Fitting a nanobody to a Verrucomicrobiota toxin-antitoxin protein

How can one binder cover exposed hydrophobic side chains while satisfying the charged and polar groups beside them? That is the problem posed by this site, a surface of helix, strand and loop on the cytotoxic translational repressor of a toxin-antitoxin stability system from a Verrucomicrobiota bacterium.

Target sequence: MLQIIFSPVSAKELAAMPRAVQLELLDGFQVLPSDFEKADEKYGVLTRGGKTIYRYRVKDYRIYFEKRDDIINVLCVLNKNTFKDFLYRSKWPMSEDQLLQENPKFWQLLENR

Starting nanobody: QVQLQESGGGLVQAGGSLRLSCAASAALDNIYASGWYRQAPGKERAAAAAAWSDGTIYAADSVKGRFTISRDNAKNTVYLQMNSLKPEDTAVYYCAALERTDGLPPYWGQGTQVTVSS

Predicted complex (target, then binder):
Amino acid sequence: MLQIIFSPVSAKELAAMPRAVQLELLDGFQVLPSDFEKADEKYGVLTRGGKTIYRYRVKDYRIYFEKRDDIINVLCVLNKNTFKDFLYRSKWPMSEDQLLQENPKFWQLLENR
Amino acid sequence: QVQLQESGGGLVQAGGSLRLSCAASAALDNIYASGWYRQAPGKERAAAAAAWSDGTIYAADSVKGRFTISRDNAKNTVYLQMNSLKPEDTAVYYCAALERTDGLPPYWGQGTQVTVSS
């Protein structure tokens, strides 16, 4: 059984989300281990400097977490609209995951979680 | 370790009522949220109704005004009163409870079948 852990910051972010989104998120983390190994619309994978994190999508929210064995550690919850500071790119068509993966500020945010 | 057990499901005619119960095996003093999810045939499981410790209530648009969630702390039981049932409410209903948001997964029941005939 997966054990899901929220950091103090991510727990506050969860509690601040709309109640319907909270319910959908908590149901959605009933994921078999094999499902984490396949990137799709449900979740993605971001890698930088040897670190790997995963993304789960709930409506306009993105949940970023790391996984070790049967433990899921939630690092942050971002709203689609709060991506604006991370997503400014005028030259290339890139996905949200690609833009965040290449943004040092995003990875600095995760380090204090 | 808390275990949840649903009861009160069954067959009912459209327009009828049912009350589902979700009994916990031990006192749930630190419950942040509790509620009912349902999974209709061929559909993904989704929240139907839920309650938070601060008194906030959620009900899906499809059940607003018809489903009421309540709790009896003395009996460690959460209830779902379902009125004006429709065939579209046919599903397996699961209760869930989350103690804190800071490190424990939700507890889940095994589900109870509700079938609404036309």

All structures and outcomes here are computed predictions, and none has been checked by experiment. Numbering runs sequentially along each chain and follows no antibody scheme. Each step alters the running best, initially the starting nanobody, and is judged against it.

1. In CDR2, Trp52 lies against target Arg19 and Leu23 and hydrogen-bonds to Gln22, while Tyr58 touches target Ala20 and Leu23. What happens with W52S and Y58I together? Prediction: The variant is far inferior by the score and has no reliable pose. Removing two aromatic rings probably uncovers target Leu23, though neither swap can be blamed alone.

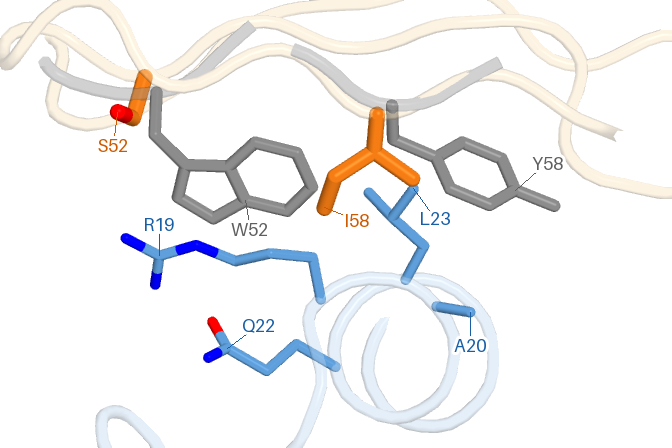
W52S and Y58I overlaid on the earlier pose near target Arg19, Ala20, Gln22 and Leu23, with old side chains gray, new ones orange and target residues blue. Each close-up shows one of several predicted models, with close polar atoms joined by dashes; the text follows the consensus of the predictions, so the two can differ.

2. Asp102 in CDR3 only grazes target Ile5 and Phe6. How does D102T, which removes its charge, fare? Prediction: By the score it is inferior, and the binder's placement becomes uncertain. The faint original contacts do not explain this.

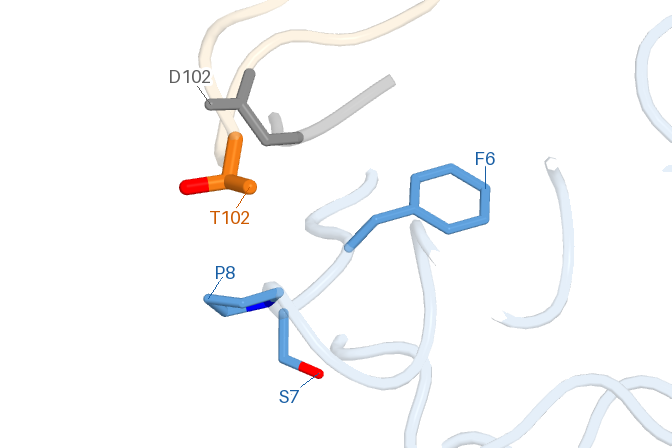
D102T beside target Phe6, Ser7 and Pro8.

3. Leu98 in CDR3 rests on target Leu26. What does the aromatic swap L98F do? Prediction: It gives a design that is inferior by the score, with no dependable pose. The rigid ring may be too bulky for this space.

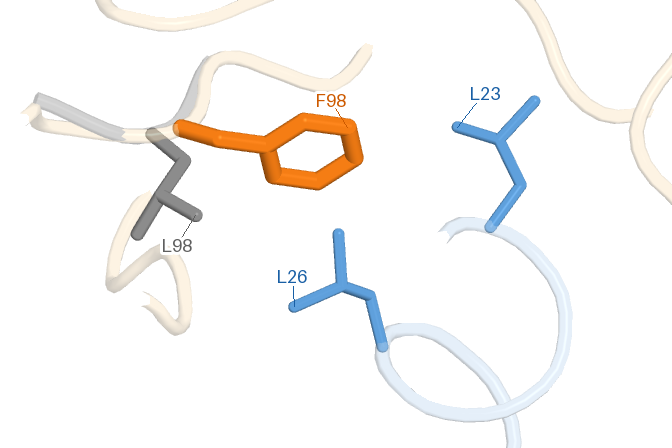
L98F with target Leu23 and Leu26.

4. Tyr32 in CDR1 hydrogen-bonds to target Arg19 and Gln22, and Thr56 in CDR2 touches the same arginine. What follows from Y32R with T56I? Prediction: The pair is far inferior by the score, leaving the complex poorly defined. A positive charge near target Arg19 may be repelled, but the two effects are not separated.

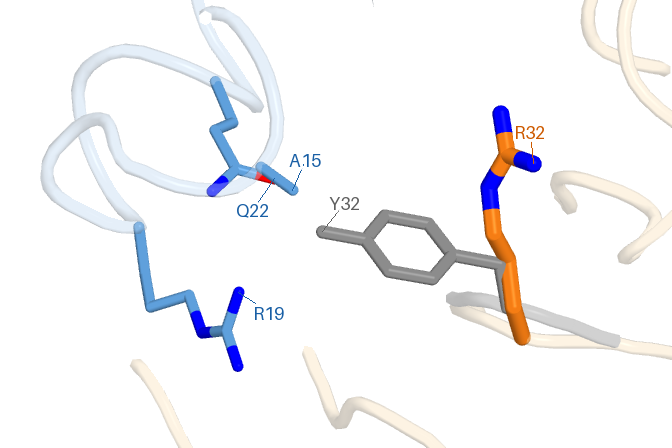
Y32R overlaid on the earlier pose near target Ala15, Arg19 and Gln22.

5. With the binder's Thr56 still against target Arg19, what does T56D do? Prediction: The swap is inferior by the score. A salt bridge looks plausible on paper, yet no trustworthy pose emerges. The binder's Asp54 already pairs with that arginine, so a second acid may mostly add repulsion within CDR2.

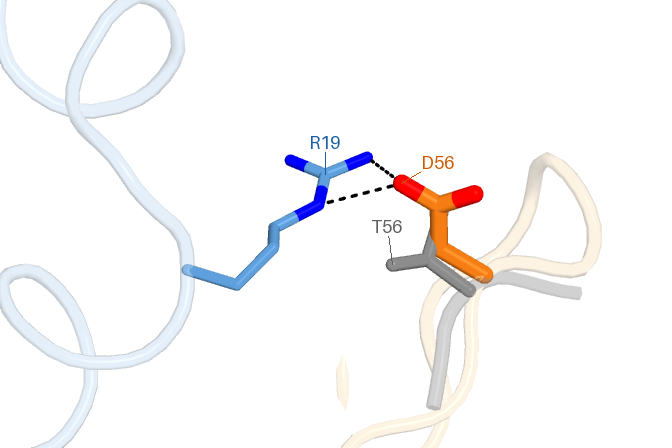
T56D next to target Arg19.

6. Ala33 in CDR1 has no steady target contact, and Leu104 in CDR3 just brushes target Ile4. What comes of enlarging both through A33L and L104F? Prediction: This design is far superior by the score and becomes the running best. Leu33 covers target Leu23 and Leu26, while Phe104 reaches target Ile4, Phe6, Leu14, Leu25, Leu26 and Phe29. Burying more hydrophobic surface is the likely reason, although this step cannot divide the credit.

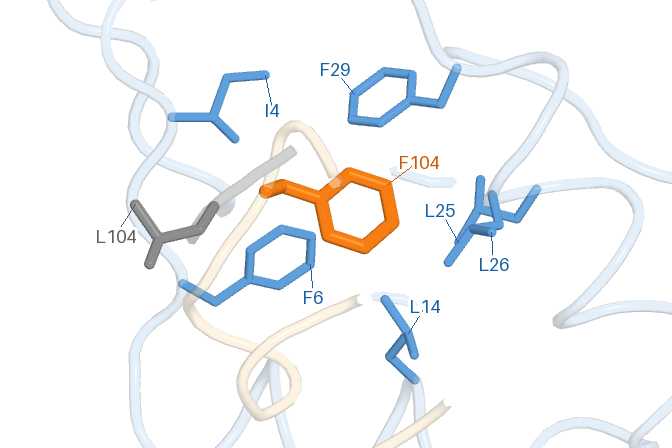
L104F among target Ile4, Phe6, Leu14, Leu25, Leu26 and Phe29.

7. The binder's Tyr32 hydrogen-bonds to target Arg19 and Gln22 and also leans on the latter. How does Y32Q compare? Prediction: It is inferior by the score. Gln32 finds no lasting partner, and Phe104 loses target Leu14. Glutamine can form hydrogen bonds, but probably lacks the reach and rigidity to make these.

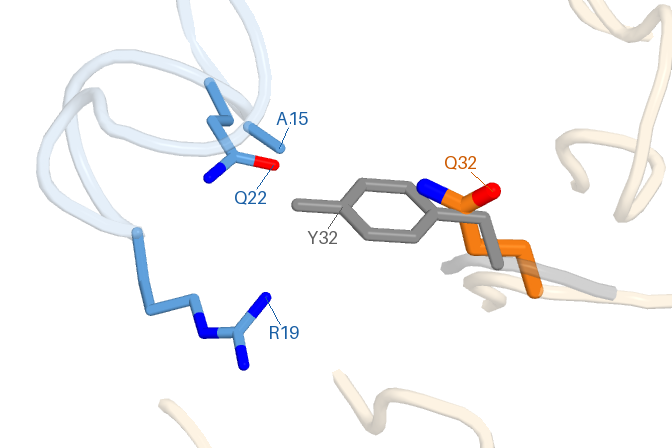
Y32Q near target Ala15, Arg19 and Gln22.

8. In CDR3, Thr101 touches target Ala11 and Leu14, and Phe104 sits in the hydrophobic patch around target Phe6. What is the effect of T101R with F104Q? Prediction: By the score, the result is far inferior. Arg101 holds no steady contact, Gln104 merely skims target Ile4, and the binder's Leu33 and Tyr37 lose target Leu26. New contacts, including a backbone hydrogen bond from Gly103 to target Phe6, apparently cannot repay the lost nonpolar packing.

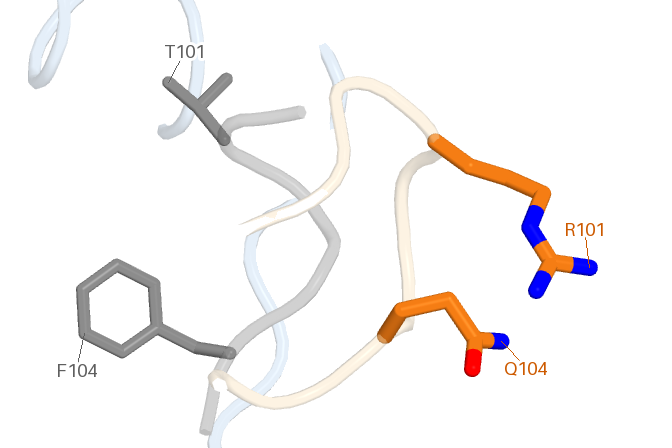
The binder's T101R and F104Q swaps in close-up.

9. The binder's Trp52 spans target Arg19, Gln22 and Leu23. What if W52E puts an acid there? Prediction: The design is far inferior by the score and cannot be placed with confidence. Any attraction to the arginine seems a poor substitute for the broad indole ring and its hydrogen bond.

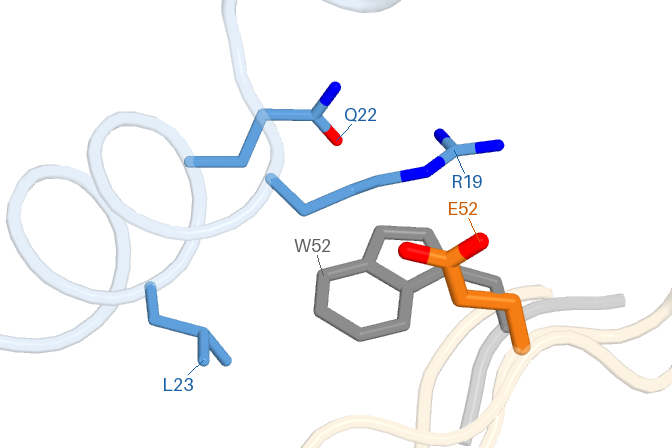
W52E overlaid on the earlier pose with target Arg19, Gln22 and Leu23.

10. Leu33 in CDR1 lies on target Leu23 and Leu26. How does L33R turn out? Prediction: Arginine is far inferior by the score, and no convincing pose remains. Burying a charge against two leucines would cost hydration without supplying a partner, which may explain the drop.

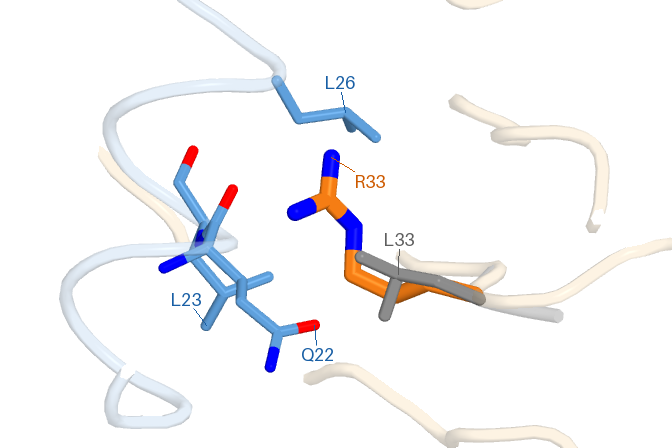
L33R overlaid on the earlier pose with target Gln22, Leu23 and Leu26.

11. Pro105 in CDR3 makes only glancing contact with target Ile4. What does P105Y bring? Prediction: The swap is superior by the score and joins the running best. Tyr105 lies against target Ile5. Its neighbour Phe104 leaves target Ile4, gains Ala11 and Ala15, and forms a backbone hydrogen bond with Phe6, while the binder's Tyr37 and Leu98 lose target Leu26. Replacing proline may free the loop to align with the target's strand.

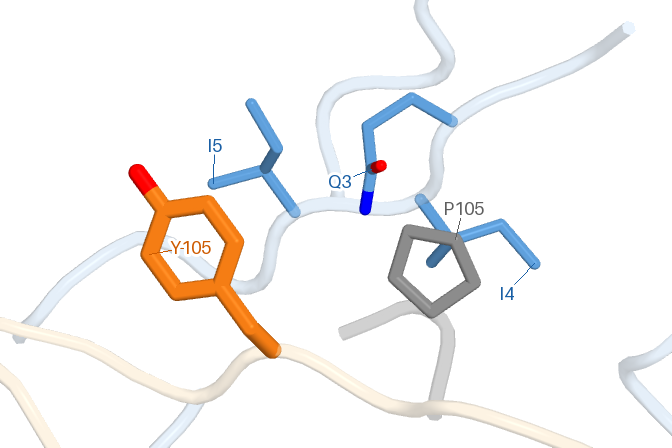
P105Y alongside target Gln3, Ile4 and Ile5.

12. The binder's Phe104 now contacts target Phe6, Ala11, Leu14 and Ala15, and Tyr105 covers target Ile5. What happens under F104G and Y105G? Prediction: The double swap is inferior by the score. Gly104 keeps no stable contact, even through its backbone, and Gly105 only brushes the strand. Lost packing and added flexibility probably both contribute.

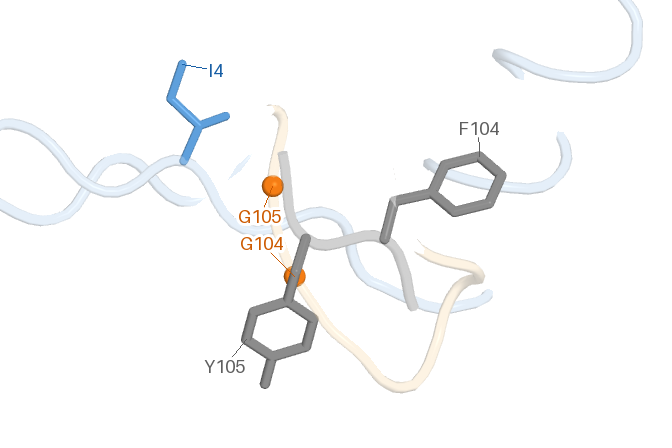
F104G and Y105G near target Ile4.

13. The binder's Leu98 now scarcely reaches target Leu14. Does moving its branch point with L98I matter? Prediction: The two are about level by the score, so Leu98 stays. Ile98 meets target Leu26, as does the binder's Tyr37, but Tyr32 stops packing against target Gln22. These and other small shifts may cancel out.

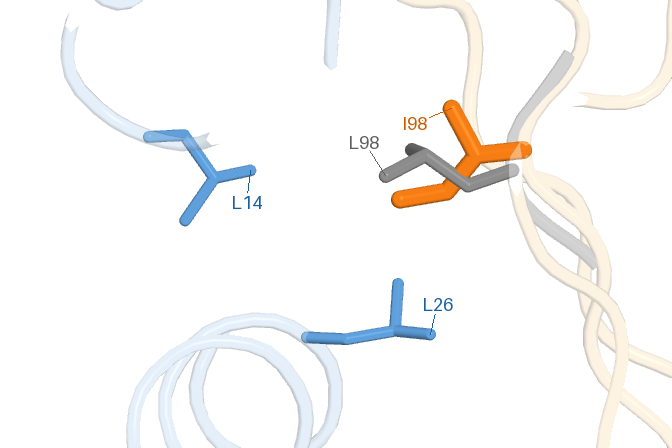
L98I with target Leu14 and Leu26.

14. Pro106 in CDR3 sits against target Ile4 and Phe6. What results from P106L? Prediction: Superior by the score, this becomes the running best. Leu106 keeps both contacts, adds target Leu26 and makes a backbone hydrogen bond with target Ile4. Framework Arg45 also gains hydrogen bonds to target Gln30 and the backbone of Asp27. Leucine has the backbone NH that proline lacks, which plausibly extends the pairing along the strand.

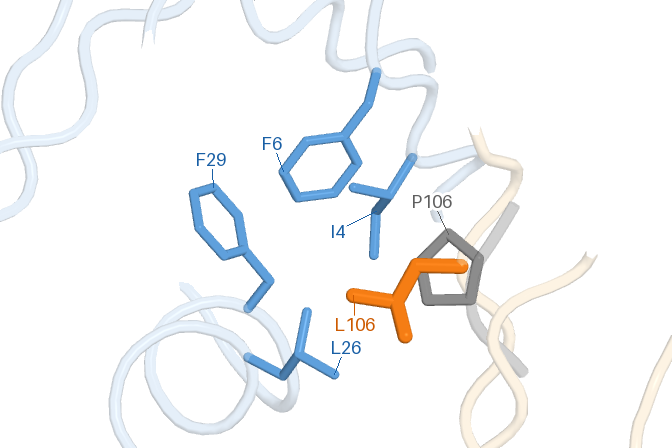
P106L among target Ile4, Phe6, Leu26 and Phe29.

15. The binder's Phe104 pairs with the backbone of target Phe6 and touches Phe6, Ala11, Leu14 and Ala15. How does the aliphatic swap F104I compare? Prediction: Isoleucine is inferior by the score. The backbone bond survives, as does packing with target Phe6 and Ala11, but Leu14 and Ala15 are lost. The position seems to need reach as well as hydrophobicity.

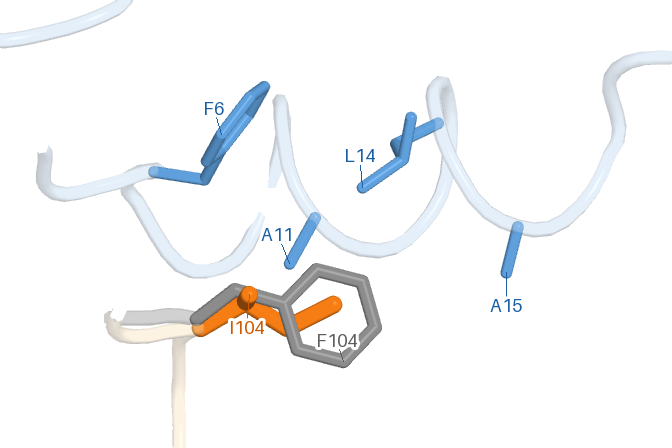
F104I with target Phe6, Ala11, Leu14 and Ala15.

16. Gly103 in CDR3 lightly skirts target Phe6, Ser7, Pro8 and Ala11. What does G103D change? Prediction: The design is essentially unchanged by the score, and Gly103 is kept. Asp103 touches target Ile5 and Pro8, but neither offers a complementary charge, so the added contact may be worth little.

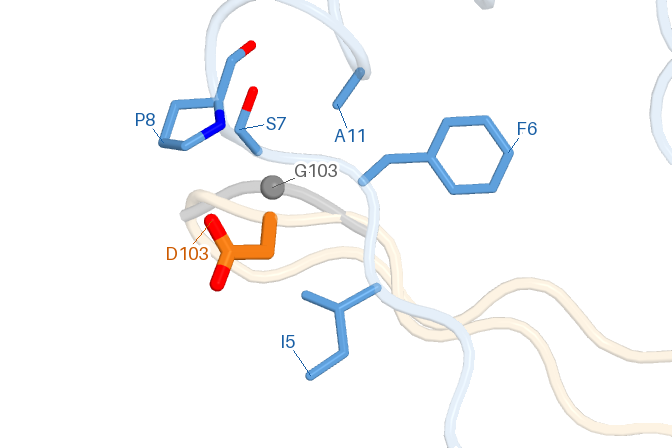
G103D near target Ile5, Phe6, Ser7, Pro8 and Ala11.

17. The binder's Trp52 still engages target Arg19, Gln22 and Leu23, and Leu98 is back against target Leu26. What do W52T and L98M do together? Prediction: They are far inferior by the score, with no reliable pose. Step 9 makes losing tryptophan the likelier cause, though methionine is never tested alone.

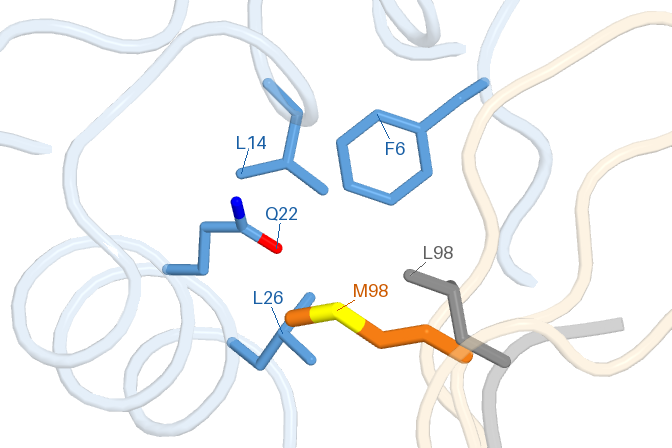
L98M overlaid on the earlier pose with target Phe6, Leu14, Gln22 and Leu26.

18. Ala50 in CDR2 touches target Leu23. What does the larger side chain of A50L do? Prediction: It proves inferior by the score. Leu50 still meets that leucine, but the binder's Leu33 and Tyr37 no longer do, and Arg45 loses its hydrogen bond to target Gln30. The extra bulk probably crowds out its neighbours.

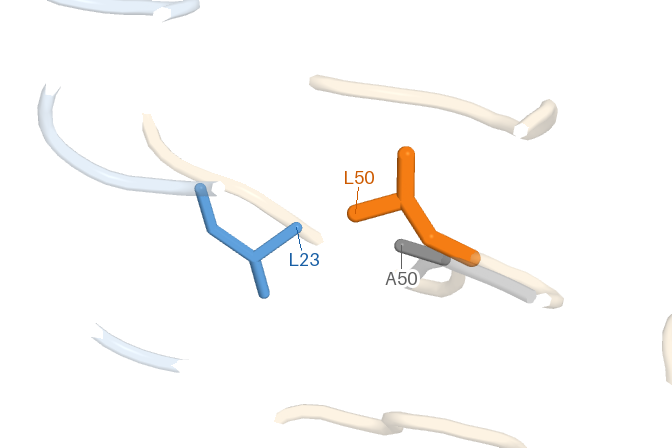
A50L beside target Leu23.

The best design overall comes from step 14 and carries A33L, L104F, P105Y and P106L. It is far superior to the start by the score, and its interface is predicted with confidence.

Final nanobody: QVQLQESGGGLVQAGGSLRLSCAASAALDNIYLSGWYRQAPGKERAAAAAAWSDGTIYAADSVKGRFTISRDNAKNTVYLQMNSLKPEDTAVYYCAALERTDGFYLYWGQGTQVTVSS

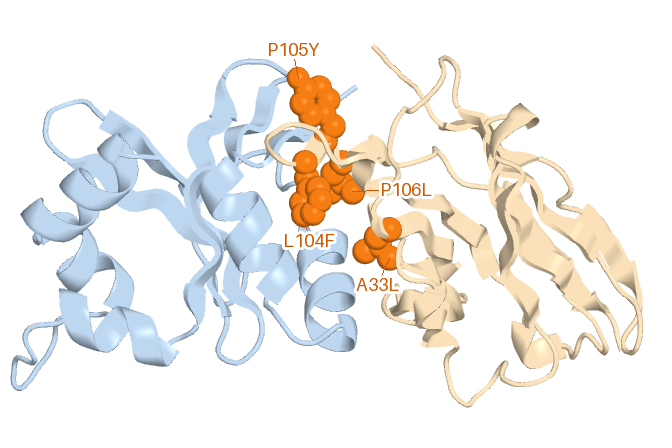
The whole final complex, with the target pale blue, the binder pale orange and the side chains that differ from the start as orange spheres.

Around target Leu23, the predictions favor a close-fitting nonpolar surface, with leucine at binder position 33, a small alanine at 50 and tryptophan at 52. Polar partners border it: Tyr32 and Trp52 hydrogen-bond to target Gln22, while Asp54 and Arg45, neither of which is varied, form salt bridges with target Arg19 and Asp27 respectively.

Along the target's strand, they favor a CDR3 that combines backbone pairing with large hydrophobic side chains. Phenylalanine at 104 reaches from target Phe6 to Leu14 and Ala15, tyrosine at 105 covers target Ile5, and leucine at 106 links target Ile4 and Phe6 with Leu26. Leucine or isoleucine suits position 98.

They disfavor replacing Trp52 or Tyr32, placing arginine at 33 or aspartate at 56, adding bulk at 50 or a ring at 98, and exchanging Asp102 for threonine. Beside the strand, the choices to avoid are smaller or polar side chains at 104 and proline at 105 or 106.